The binder covers a mostly helical face of an anti-anti-sigma factor from Novispirillum itersonii, where leucine, isoleucine and phenylalanine side chains lie among polar and charged ones. It is a 71-residue minibinder that meets this surface mainly through its second and third helices. All structures and binding effects described here are computed, not measured.

Target sequence: MDYTVTSSGDTRTASLKGRLTFQEQRLFRTLIEDMFSEAAARYVIDLKQVEYIDSSGLGMLLIARKRAQQAKAVIALTNVPANARETFTTARFEDLFEISG

Starting binder: SSEEEVRRILSGFSPEQRALLYQMAAAMDPDDPEDVEVAFRLFNASLEKGGLPPVSREQFIKLLRLFRDRQ

Backbone model:
Amino acid sequence: MDYTVTSSGDTRTASLKGRLTFQEQRLFRTLIEDMFSEAAARYVIDLKQVEYIDSSGLGMLLIARKRAQQAKAVIALTNVPANARETFTTARFEDLFEISG
Amino acid sequence: SSEEEVRRILSGFSPEQRALLYQMAAAMDPDDPEDVEVAFRLFNASLEKGGLPPVSREQFIKLLRLFRDRQ
């Protein structure tokens, strides 16, 4: 997994690439530290280049949500891959994240 | 909590499901009913997808607390 973090206005966006699975836990913690190193009103995780997400990957997204809640900021997901959409619906992620794309 | 029951249940989980419990324990407060409901739905959805029976809410809270203590 690779990632980049960018800021534009009051929004900070993490663009992920590759796989978000159990084996990526360590890198994901680094991503969270980087993403939340600057205050923002809105944090976005862009999944456009993510090829696969397992249930552990969904758990990692919940960690990001908790950090955004602590910062009193919006948490959003964009470009959720088709292969994860059923699991997102079952877990009611649309109630937990702003979802677009 | 029953250590033996929890260990038996854990023996049936995949490494992916155990990782999910670890992450939930780090991200969720087991004393917050909203956090518990979110985590409970996601975890049982993962078990169903893996072909395992769901756990009860009481069992799930015990699992969450066990993994929190491992933090």

## Round 1: M24K

Binder Met24, in helix 2, has no steady contact with the target. If M24K is built in, the target is predicted to find the binder a looser partner. No reliable pose emerges, possibly because a charge sits poorly near the target's nonpolar Leu58 and Leu62. The starting design remains the running best.

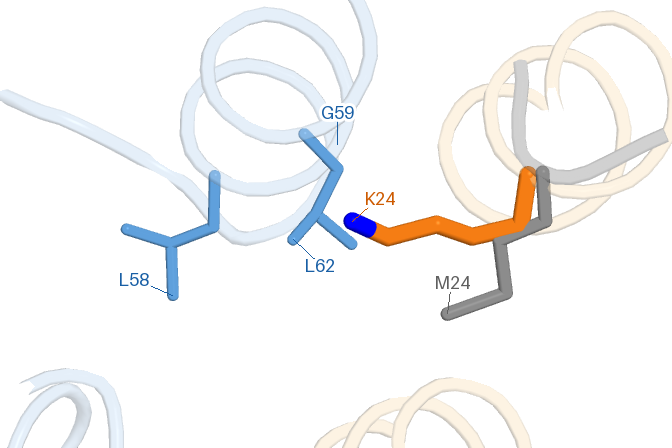
M24K laid onto the earlier pose near target Leu58, Gly59 and Leu62, with the old side chain gray, the new one orange and target residues blue. These views use one predicted model apiece and draw its polar contacts as dashes; the text counts only contacts that most of the models share.

## Round 2: K49Q

Binder Lys49, in helix 3, hydrogen-bonds to target Thr87. In the K49Q variant, predicted binding is about as strong as in the running best. Glutamine keeps the hydrogen bond, so the positive charge appears unnecessary. The swap is not kept.

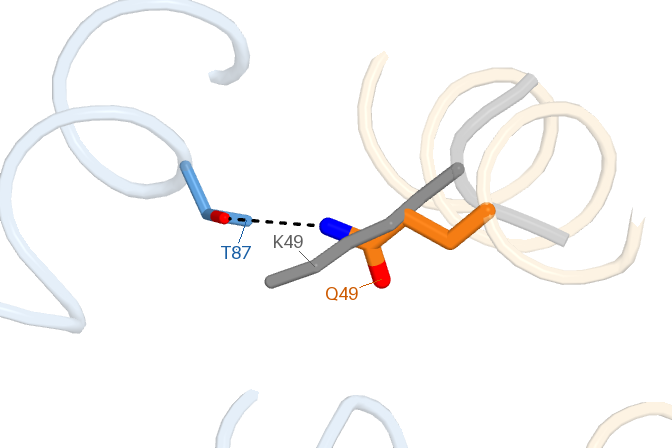
K49Q beside target Thr87.

## Round 3: K49A

The same lysine, the partner of target Thr87, now becomes alanine. K49A is expected to leave the strength of the complex essentially unchanged. The hydrogen bond disappears, while binder Arg41 gains contact with target Ala91. The bond therefore seems dispensable, although Lys49 stays.

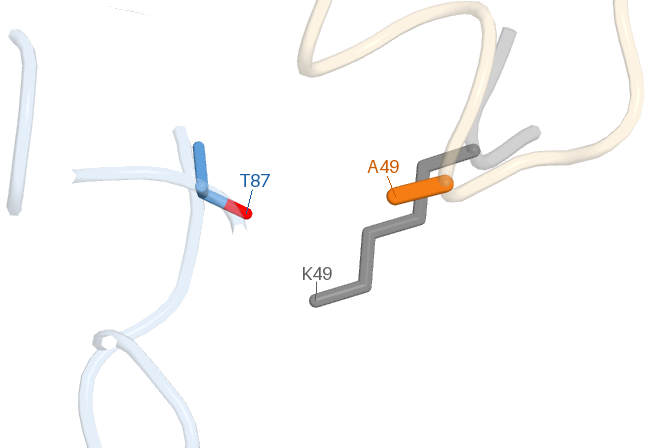
K49A beside target Thr87.

## Round 4: I61L

Binder Ile61 lies in helix 4 and makes no steady target contact. I61L is a large predicted gain for binding and becomes the running best. Leucine makes no steady contact either, but binder Val38 now packs against target Phe93, and binder Arg41 against Thr90 and Ala91. The effect is probably indirect: altered packing within the binder may seat helix 3 better.

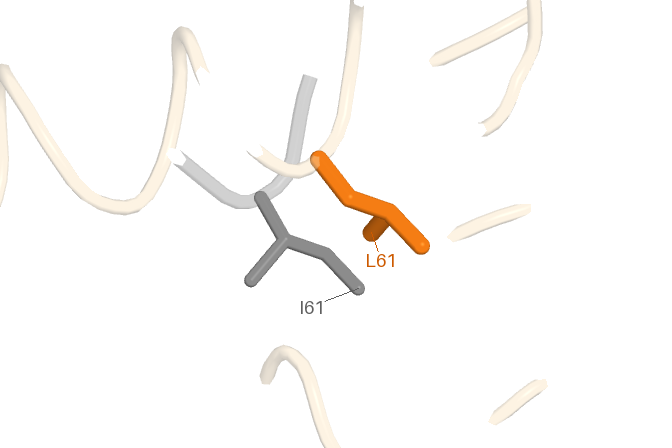
I61L, with no target residue close enough to draw.

## Round 5: A26E

Binder Ala26, in helix 2, only grazes target Lys66. A26E makes modelled binding stronger and is carried forward. The glutamate forms a salt bridge with target Arg29 and rests against Ile63, while binder Gln23 gains a hydrogen bond to the backbone of target Ser56. Glutamate plausibly suits this spot because it offers both reach and a complementary charge.

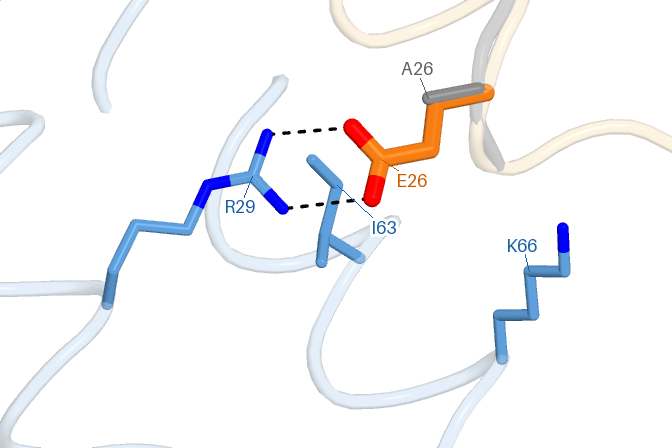
A26E with target Arg29, Ile63 and Lys66.

## Round 6: F13W, P15G and D35E

The binder's loop residue Phe13 has no steady target contact, Pro15 in helix 2 lies against target Phe22, and Asp35 in helix 3 now pairs with target Arg65. For predicted binding, the combined swaps are beneficial, and all are kept. Trp13 still lacks steady contact, and Gly15 only brushes Phe22. Glu35 retains the salt bridge, packs along Arg65 and hydrogen-bonds to target Gln69. Its extra length may help, but no swap can be credited alone.

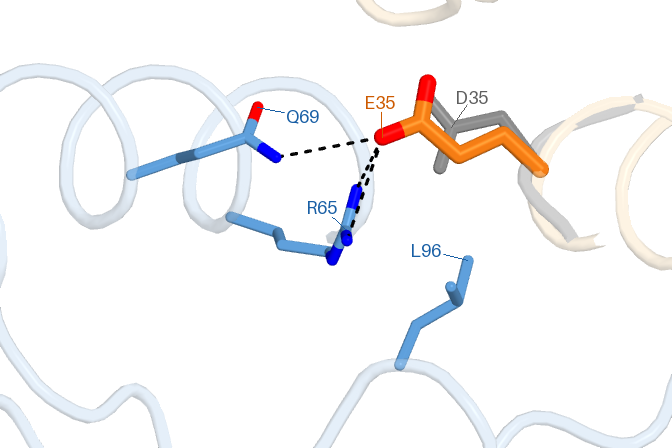
D35E with target Arg65, Gln69 and Leu96.

## Round 7: S1M, Q23A and A27G

Binder Ser1 has no steady target contact. In helix 2, Gln23 hydrogen-bonds to target Gln25 and Ser56 and touches Gly59 and Ile63, while Ala27 sits against Leu62 and Ile63. With these swaps, the target is predicted to find the binder a far looser partner, so they are dropped.

Ala23 touches target Gly59 and Met60 but loses the hydrogen bonds. Gly27 barely reaches the surface, and binder Met28 leaves target Leu62. Lost polar anchoring and thinner packing could both contribute.

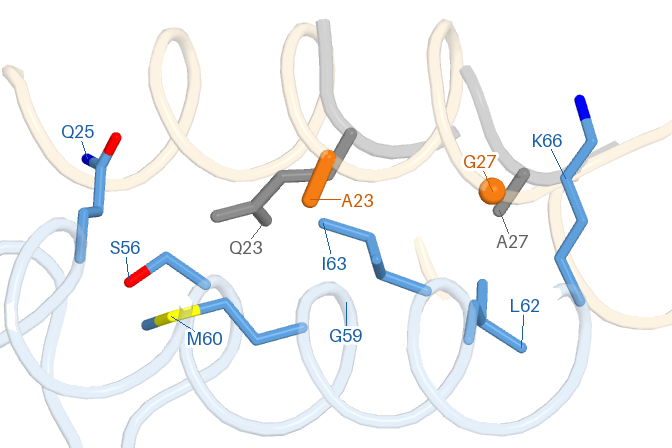
Q23A and A27G with target Gln25, Ser56, Gly59, Met60, Leu62, Ile63 and Lys66.

## Round 8: S1M

Ser1, at the binder's N-terminus and without a steady partner, is now changed alone. In the S1M variant, computed binding roughly matches the running best, which stands. Methionine also finds no partner, suggesting that the previous loss comes from Q23A, A27G or both.

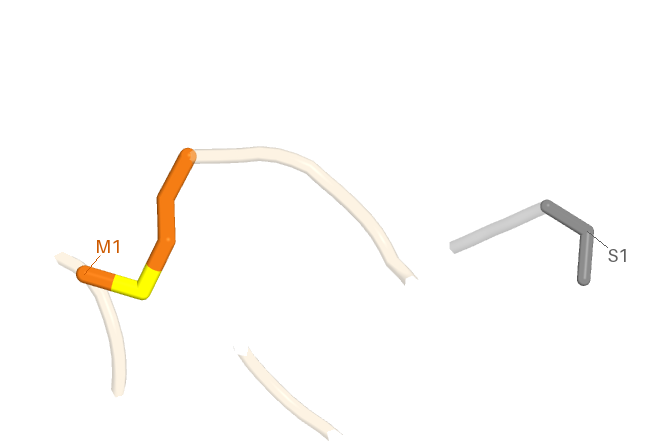
S1M, with the old binder laid onto the new pose and no target residue close enough to draw.

## Round 9: L20A

Binder Leu20, in helix 2, packs against target Ser55. L20A is expected to weaken the complex and is set aside. Alanine still touches Ser55, but binder Gln23 loses its bond to the target's Ser56 backbone, and binder Arg41 no longer packs against Thr90 or Arg92. Leucine's bulk may help position both helices.

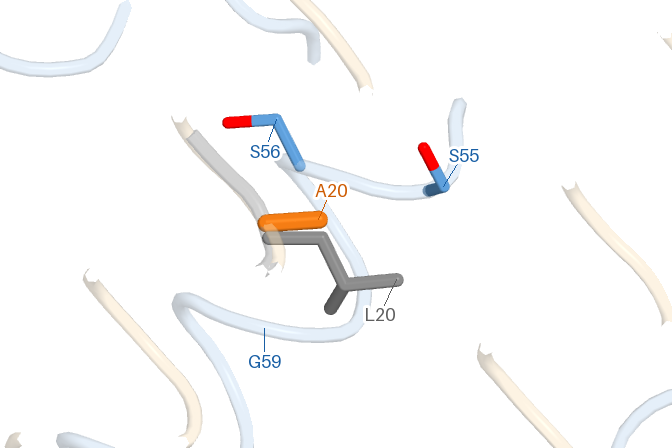
L20A with target Ser55, Ser56 and Gly59.

## Round 10: L20A, A27G and E48R

Binder Leu20 touches target Ser55, Ala27 touches Leu62 and Ile63, and Glu48 in helix 3 has no steady partner. Together, the swaps are a large predicted loss for binding and are discarded. No dependable pose remains to interpret. The loss exceeds that of L20A alone, but the roles of A27G and E48R cannot be separated.

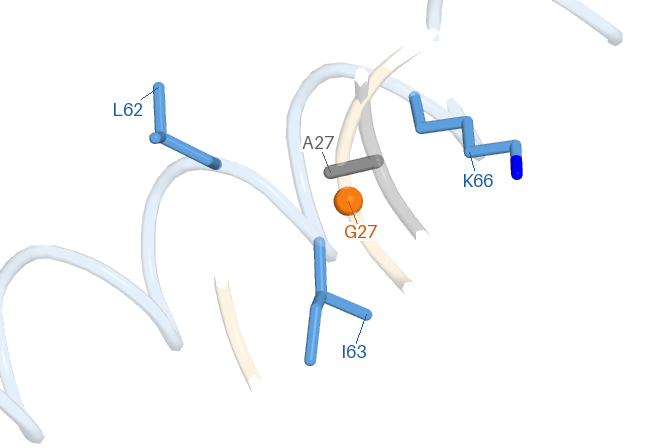
A27G with target Leu62, Ile63 and Lys66.

## Round 11: M24I

In the running best, binder Met24 lightly touches target Leu62. M24I makes predicted binding little different and is not adopted. Isoleucine keeps the same faint contact. Set beside the lysine result, this suggests that nonpolar character matters more here than exact shape.

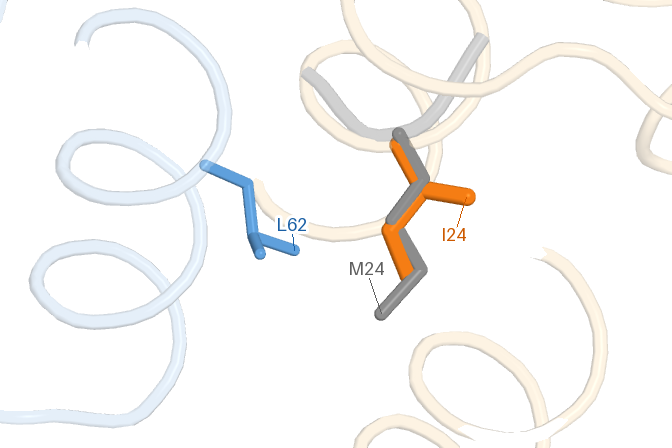
M24I beside target Leu62.

## Round 12: G15L, M28T and L42Y

Binder Gly15 grazes target Phe22, the loop residue Met28 rests on Leu62, and Leu42 in helix 3 fits against Leu58 and Phe93. For modelled binding, these swaps are very harmful, and none is retained.

Leu15 and Thr28 make no steady contact. Tyr42 spreads across the target, hydrogen-bonding to the backbone of Ser55 and Gly59, while binder Glu16 loses its contact with target Asp54 and its bond to the Ser55 backbone. The larger ring may crowd the site, though the other swaps could also be responsible.

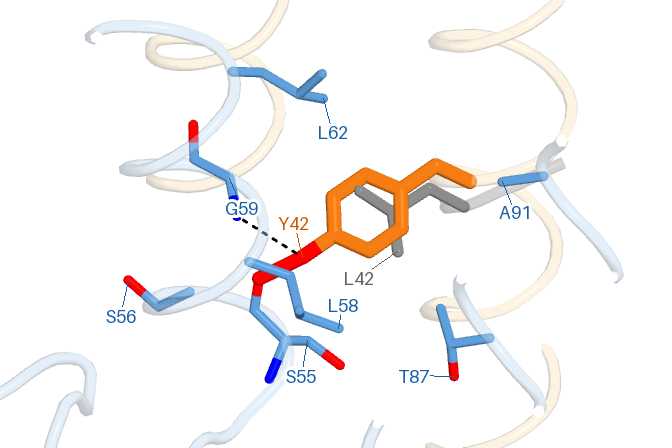
L42Y with target Ser55, Ser56, Leu58, Gly59, Leu62, Thr87 and Ala91.

## Round 13: A39G

Binder Ala39, in helix 3, has no steady target contact. If A39G is introduced, the target is expected to hold the binder about as tightly as before. Glycine makes no steady contact either, and the helix apparently tolerates its flexibility. Ala39 stays.

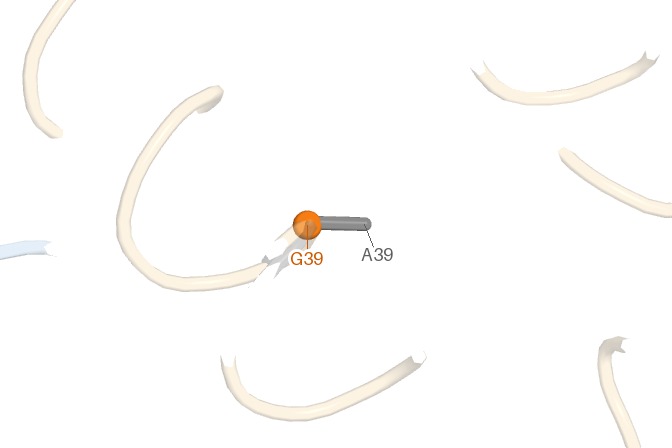
A39G, with no target residue close enough to draw.

## Round 14: E34K

Binder Glu34, in helix 3, packs against target Asp95 and Leu96, despite sharing the aspartate's negative charge. In the E34K variant, predicted binding is about level with the running best, which is unchanged. Lysine preserves the packing but lies near the target's positive Arg65, perhaps trading one repulsion for another.

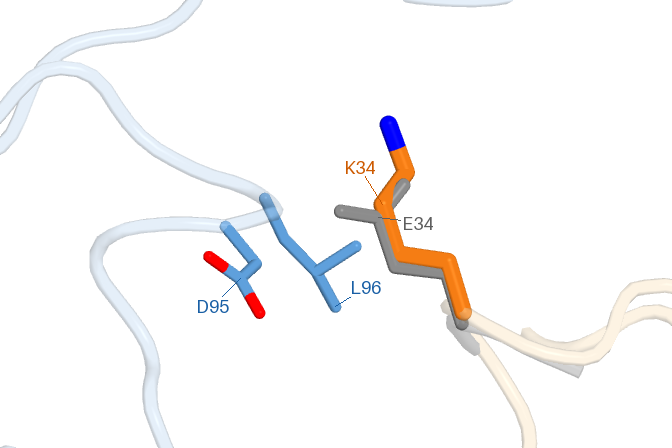
E34K with target Asp95 and Leu96.

## Round 15: E26L

Binder Glu26 pairs with target Arg29 and rests against Ile63. E26L is expected to weaken the complex, so glutamate stays. Leucine keeps the Ile63 contact but cannot form the salt bridge, and the binder's hydrogen bonds from Gln23 to target Gln25 and from Lys49 to target Thr87 also lapse. With alanine and leucine both faring worse than glutamate, the charge pair likely matters.

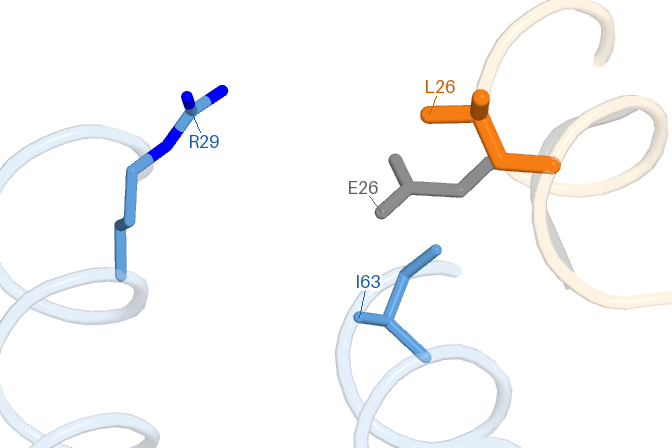
E26L with target Arg29 and Ile63.

## Round 16: G15D, E26S and A27L

Binder Gly15 brushes target Phe22, Glu26 bridges to Arg29, and Ala27 nestles against Leu62 and Ile63. The combination is a large computed loss for binding and is not carried forward.

The pose shifts, leaving Asp15 and Ser26 without steady partners. Leu27 touches target Ile63 and bonds to Lys66 through its backbone, but binder Gln23 loses hydrogen bonds to target Gln25 and Ser56. New salt bridges from helix 3 to target Arg65 and Lys66 apparently do not compensate. The missing glutamate and extra bulk at position 27 are plausible causes, though neither is isolated here.

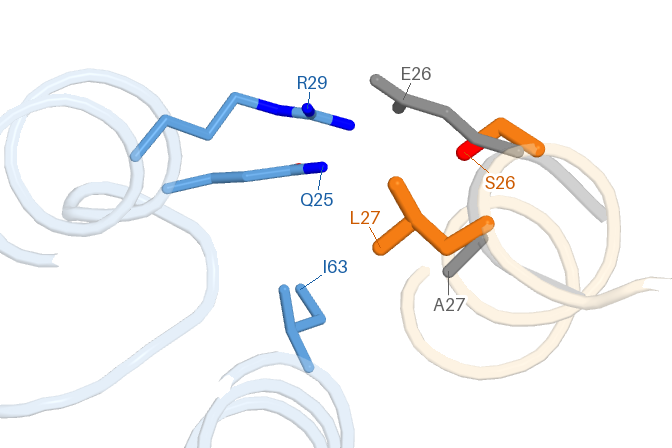
A27L and E26S with target Gln25, Arg29 and Ile63, with the old binder laid onto the new pose.

## The final design

The best design comes from round 6 and carries F13W, P15G, A26E, D35E and I61L. It is predicted to bind far better than the starting design, with a confidently modelled interface.

Final binder: SSEEEVRRILSGWSGEQRALLYQMAEAMDPDDPEEVEVAFRLFNASLEKGGLPPVSREQFLKLLRLFRDRQ

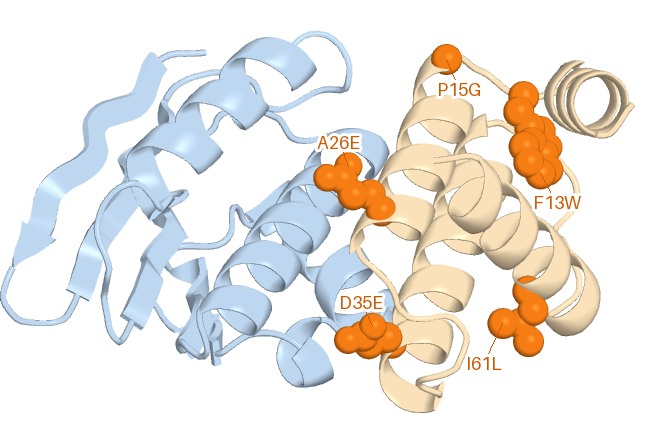
The final complex, with the target pale blue, the binder pale orange and side chains that differ from the start as orange spheres.

## What this target wants

Along binder helix 2, the predictions favor a bulky nonpolar leucine at position 20 and glutamate at 26 to meet target Arg29. They also support keeping Gln23 for hydrogen bonds to target Gln25 and Ser56, and a small alanine at 27 against Leu62 and Ile63, although these positions change only in combinations.

Along helix 3, the favored model places nonpolar Val38 and Leu42 on the target's Leu58, Phe93 and Leu96 patch, Arg41 along Thr90 to Arg92, and acidic Glu35 by Arg65. Binder Glu16 and Ser46 both hydrogen-bond to target Ser55. None of these is tested alone. Behind the interface, leucine is strongly preferred to isoleucine at binder position 61, while positions 1, 34, 39 and 49 tolerate the swaps tried.

The predictions argue against lysine at 24, shrinking Leu20 and removing the charge at 26. More tentatively, they discourage stripping Gln23, replacing Ala27 with glycine or leucine, and placing tyrosine at 42, even where a swap brings new contacts.